Q: The target is the curli assembly protein CsgC from Burkholderiales: MVADVPLQVWLETNANAHPSIVVPYVQSTEEKQIHYELRATNKGHAGTSEVSQSGTISIPAKTPTALSKMSLSTTQDSRCQIDLTLTESGMPANTYHFDCPR
The starting binder is this nanobody, with both chains numbered sequentially: QVQLVESGGGMVQPGGSLRLSCAASGFSSNILALSWVRRAPGKGPEWVSYIFIFSGRTIYADSVKGRFTISRDNAKNTLYLQMNSLKPEDTALYYCAREDYVDGKVIHYWGQGTQVTVSS

A: All structures and outcomes here come from model predictions, not from experiments.

Q: What happens with S55->R in the binder's CDR2 and Y101->D in its CDR3?

A: Predicted binding is far weaker. Originally, S55 hydrogen-bonds to target E12, and Y101 rests against target S68 and K69. The variant has no reliable predicted pose, so its contacts offer no explanation, and the two mutations cannot be separated. The starting design remains the running best.

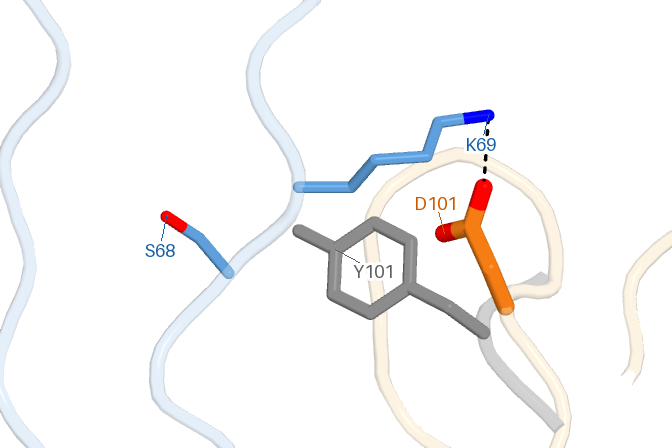
Y101->D, with the old side chain gray, the new one orange, and target S68 and K69 blue. In every panel, a dashed line is a polar contact in that particular model; the text goes by what most predictions agree on, which may be fewer bonds.

Q: What about F54->L in CDR2?

A: It ranks better and becomes the running best. Leucine keeps phenylalanine's contacts with target T13, N14 and I21, and trades E12 for V23, plausibly a better partner for a nonpolar side chain. Binder Y50 and E99 gain hydrogen bonds to the target backbone at P64 and A66, respectively, while binder R57 leaves target W10.

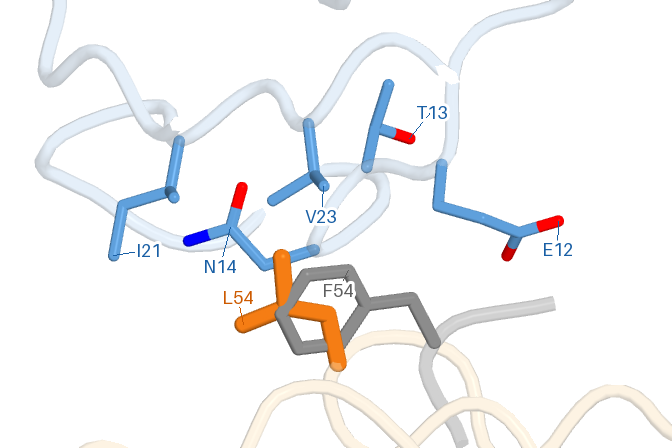
F54->L beside target E12, T13, N14, I21 and V23.

Q: And E99->Q in CDR3?

A: The modelled interaction gets stronger, so Q99 joins L54 in the running best. Glutamate hydrogen-bonds to target Y25 and the A66 backbone, whereas glutamine bonds to the backbone of both P64 and A66. Its neutral amide can donate as well as accept hydrogen bonds, which probably suits this stretch.

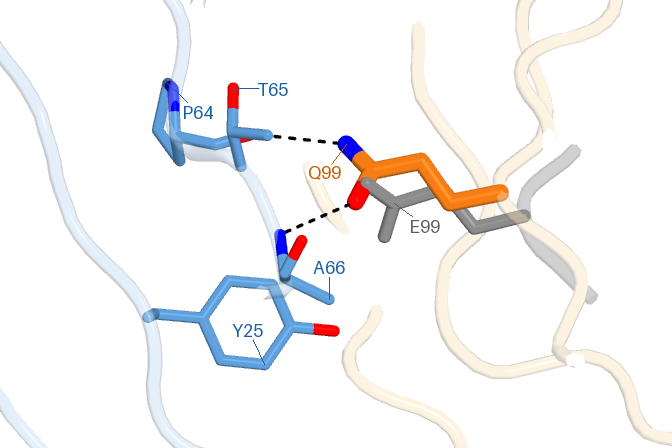
E99->Q near target Y25, P64, T65 and A66.

Q: How do F52->E and L54->Y fare together in CDR2?

A: This variant is expected to be a much weaker binder. F52 lies against target W10, E12 and Y25; glutamate hydrogen-bonds to W10 but brings a negative charge close to E12. Binder S55 and R57 also lose their bonds to E12. Y54 gives up target T13 and forms hydrogen bonds with E12, N14 and K69. Charge repulsion may outweigh those gains, though neither mutation is isolated.

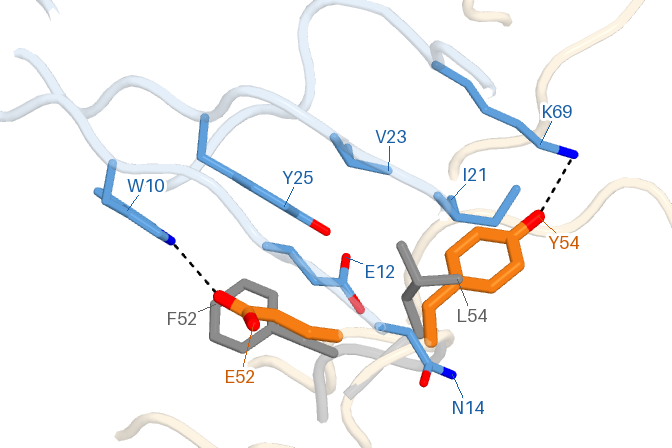
F52->E and L54->Y among target residues including W10, E12, Y25 and K69.

Q: What does Y101->E do in CDR3?

A: It is predicted to bind worse than the running best. Glutamate forms a salt bridge with target K69 but loses tyrosine's contact with S68. The ring's broad packing seems to be worth more here than a charge pair.

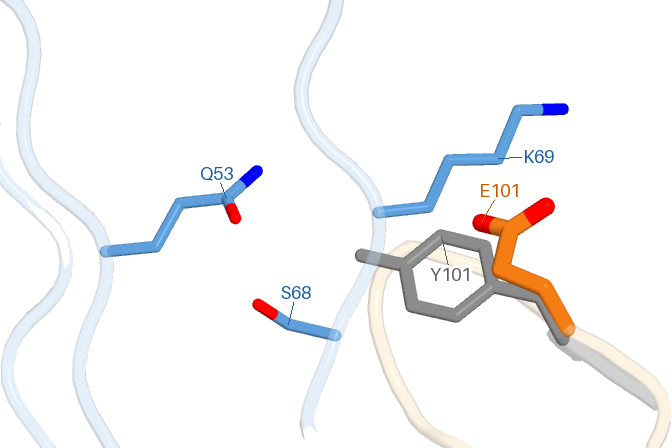
Y101->E with target Q53, S68 and K69.

Q: How about L32->S in CDR1?

A: It ranks far worse. Leucine touches target V23, and its backbone hydrogen-bonds to Y25. Serine also bonds to Y25 but no longer covers V23. Binder Y101 picks up a V23 contact, apparently too little to replace leucine's hydrophobic packing.

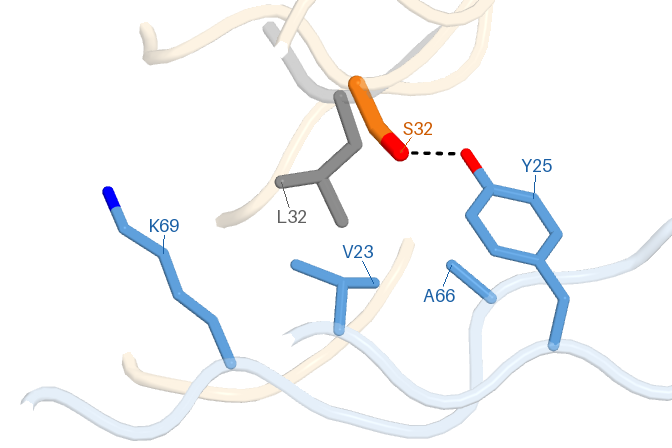
L32->S near target V23, Y25, A66 and K69.

Q: What follows from L54->R in CDR2?

A: The modelled interaction gets much weaker. Arginine retains target N14 and I21, loses T13 and V23, and sits close to the positively charged K69. Lost packing and repulsion probably both contribute, even though binder L32 gains contact with K69.

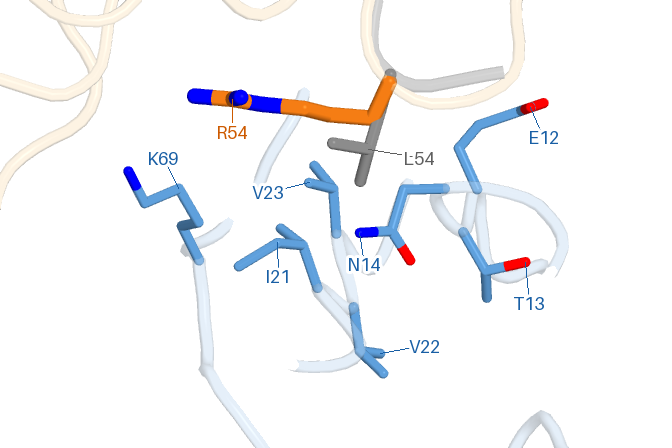
L54->R among target T13, N14, I21, V23 and K69.

Q: And F52->W in the same loop?

A: It is predicted to bind far worse. Tryptophan keeps target E12 and Y25 and reaches T13, N14 and V23, but leaves W10. Binder S55 loses its hydrogen bond to target E12, and binder Y50 switches its bond from the target's P64 backbone to Y25. The larger ring appears to disturb its neighbours.

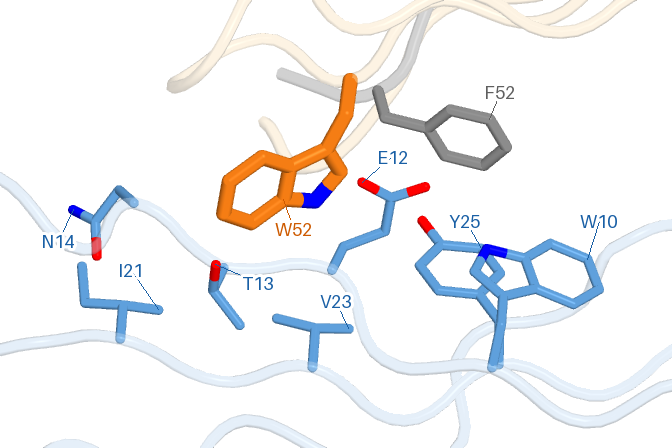
F52->W with target W10, E12, T13, N14, V23 and Y25.

Q: What is the result of Y101->R in CDR3?

A: Predicted binding is much weaker. Tyrosine's packing against target S68 and K69 gives way to a pose too uncertain to interpret. Repulsion from K69 is conceivable, but no dependable contacts show it.

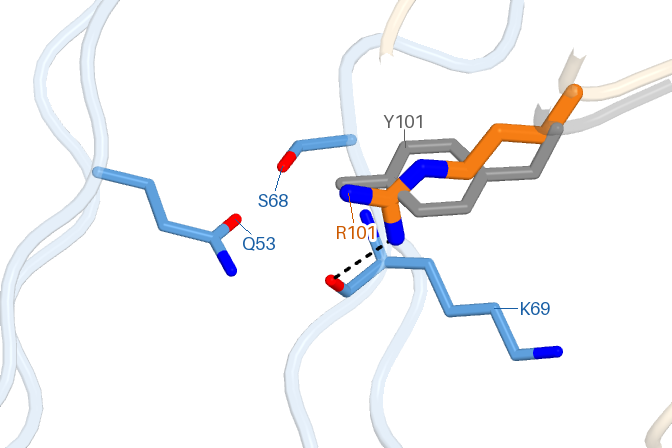
Y101->R beside target Q53, S68 and K69.

Q: What if L54->R is combined with Y101->D?

A: The pair ranks far worse than the running best. R54 again loses target T13 and V23 and approaches K69. D101 forms a salt bridge with K69 but lacks tyrosine's S68 contact. Binder F52 also leaves target W10, and binder V106 leaves target L67. Since L54->R alone is already very costly, aspartate's share is unclear.

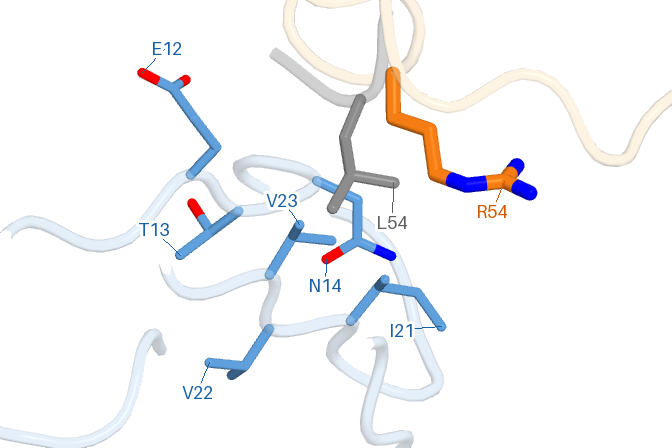
L54->R near target E12, T13, N14, I21 and V23.

Q: How about L54->W in CDR2 with V106->I in CDR3?

A: This is expected to be a weaker binder. Tryptophan keeps leucine's contacts and adds target E12, while isoleucine keeps valine's contact with target A66 but loses L67. Either the bulk at 54 or the lost packing at 106 could be responsible.

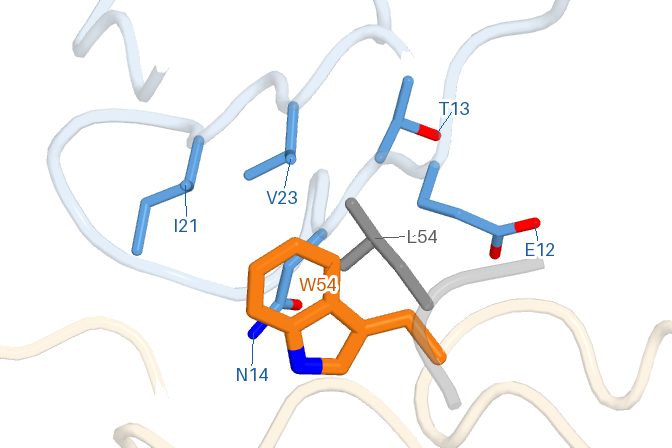
L54->W, with the old binder overlaid on the new pose, beside target E12, T13, N14, I21 and V23.

Q: What does Q99->N do in CDR3?

A: The modelled interaction becomes far weaker. Glutamine hydrogen-bonds to the target backbone at P64 and A66, while asparagine makes no consistent contact. It carries the same amide on a chain one carbon shorter, so reach is the likely problem.

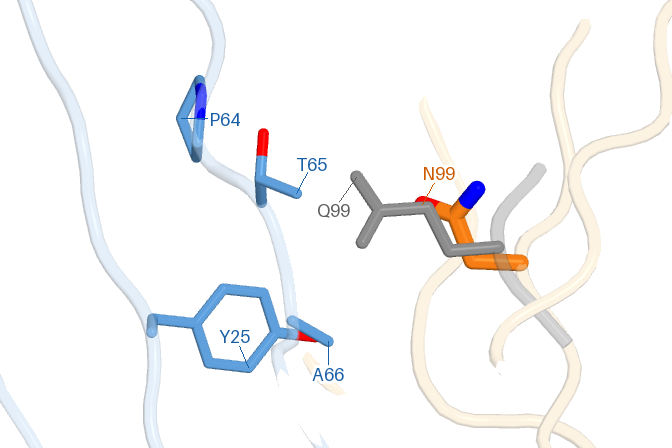
Q99->N with target Y25, P64, T65 and A66.

Q: And L54->Y in CDR2 with H108->F in CDR3?

A: The variant is predicted to bind better, and both mutations join Q99 in the running best. Y54 keeps target N14 and I21 and exchanges T13 and V23 for packing and a hydrogen bond with K69. Where histidine only grazes target T65, F108 lies against both P60 and T65. Binder L32 and S55 add packing against target K69 and E12, respectively. Either mutation, or both, may supply the gain.

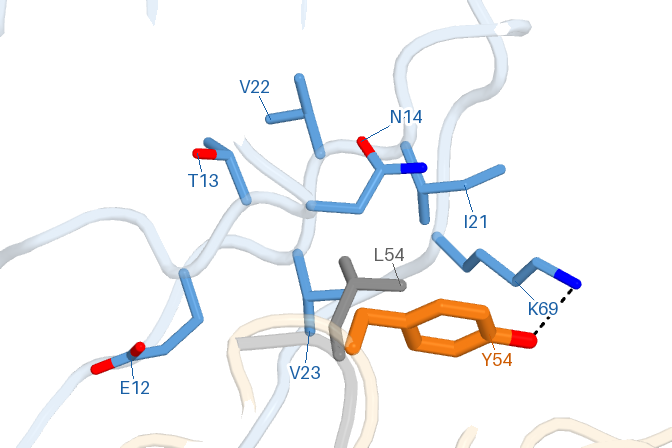
L54->Y among target T13, N14, I21, V23 and K69.

Q: What about S28->T in CDR1 with Y54->L in CDR2?

A: It ranks worse. Neither residue at 28 makes lasting contact with the target. Leucine recovers target T13 and V23 but loses K69, as do binder N30 and L32, and new hydrogen bonds to the target backbone at K62 and T13 do not compensate. This suggests that Y54 helps through the contacts around K69, although an effect of T28 cannot be excluded.

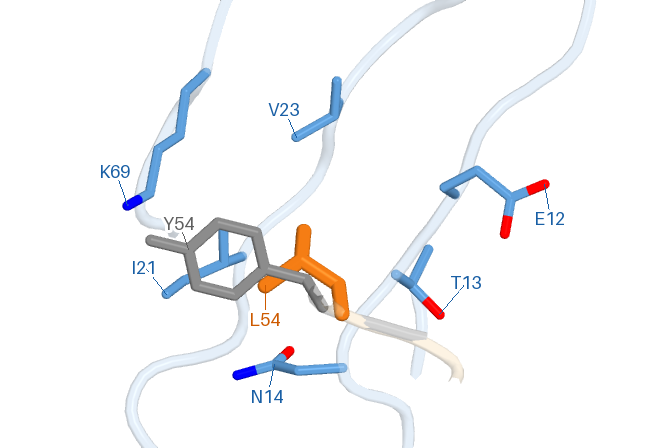
Y54->L beside target T13, N14, I21, V23 and K69.

Q: How does S55->E in CDR2 fare?

A: Predicted binding is weaker. Serine hydrogen-bonds to target E12; glutamate instead touches T13 and N14 and bonds to the A15 backbone, perhaps avoiding E12's like charge. Binder N30 and L32 also lose their hydrogen bonds to target K69 and Y25, respectively.

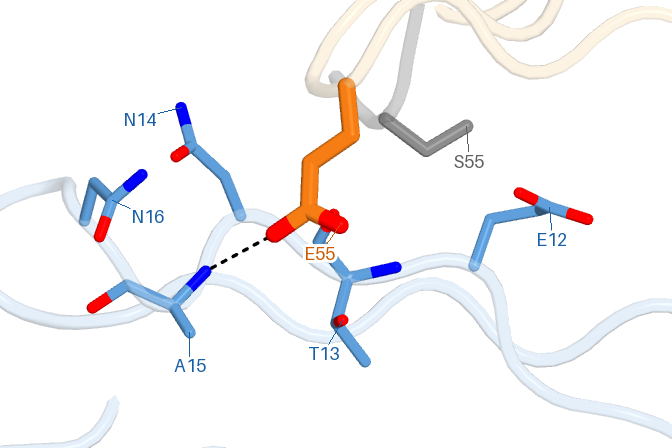
S55->E near target E12, T13, N14 and A15.

Q: And F52->L in that loop?

A: It is predicted to bind worse. Leucine keeps phenylalanine's contacts with target E12 and Y25 but misses W10, and binder L32 comes off target V23. The smaller side chain probably fills this site less well.

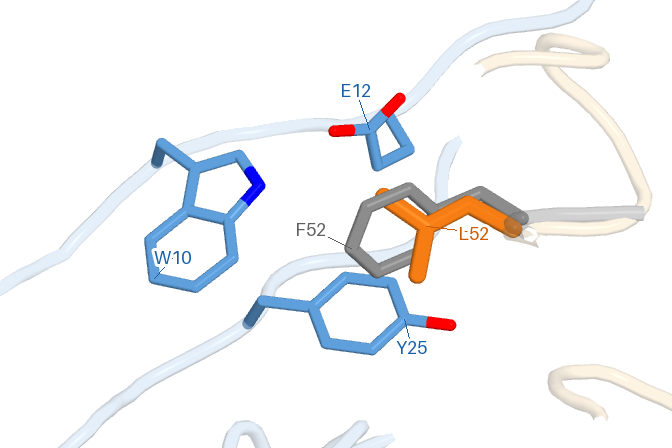
F52->L with target W10, E12 and Y25.

Q: Which design is best overall?

A: The one carrying F54->Y, E99->Q and H108->F, which ranks far better than the start and has a confidently predicted interface: QVQLVESGGGMVQPGGSLRLSCAASGFSSNILALSWVRRAPGKGPEWVSYIFIYSGRTIYADSVKGRFTISRDNAKNTLYLQMNSLKPEDTALYYCARQDYVDGKVIFYWGQGTQVTVSS

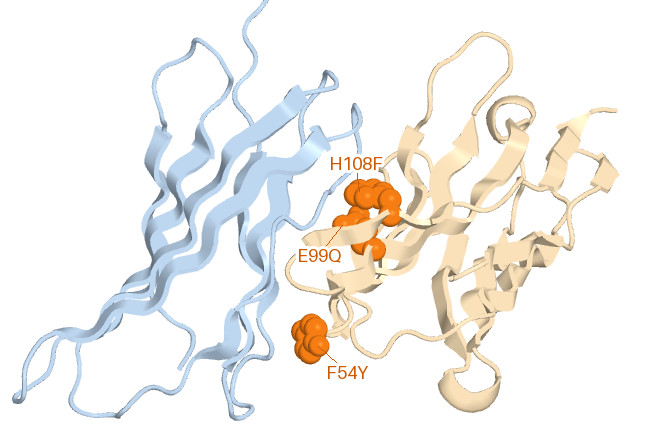
The final complex, with the target pale blue, the binder pale orange, and side chains that differ from the start as orange spheres.

Q: What does this target want from a binder?

A: Along the target's strands, the predictions favor well-fitted hydrophobic side chains: leucine at binder position 32 against target V23, and phenylalanine at 52 across target W10, E12 and Y25. Target E12 pairs with a small hydrogen-bond donor, binder S55, and a positive charge, binder R57. Around target K69, they favor tyrosines at binder positions 54 and 101.

Along the target loop from P60 to L67, they favor an amide long enough to reach the backbone, binder Q99. Binder V106 and F108 add nonpolar packing there, though neither position is varied alone, and framework residues W47 and Y50 rest against target P64.

The predictions argue against placing like charges near target E12 or K69, trading binder Y101's ring for a charge, shortening binder residues 32 or 99, and changing the size of the ring at 52. A new salt bridge or a larger side chain need not improve predicted binding when existing packing and hydrogen bonds are lost in exchange.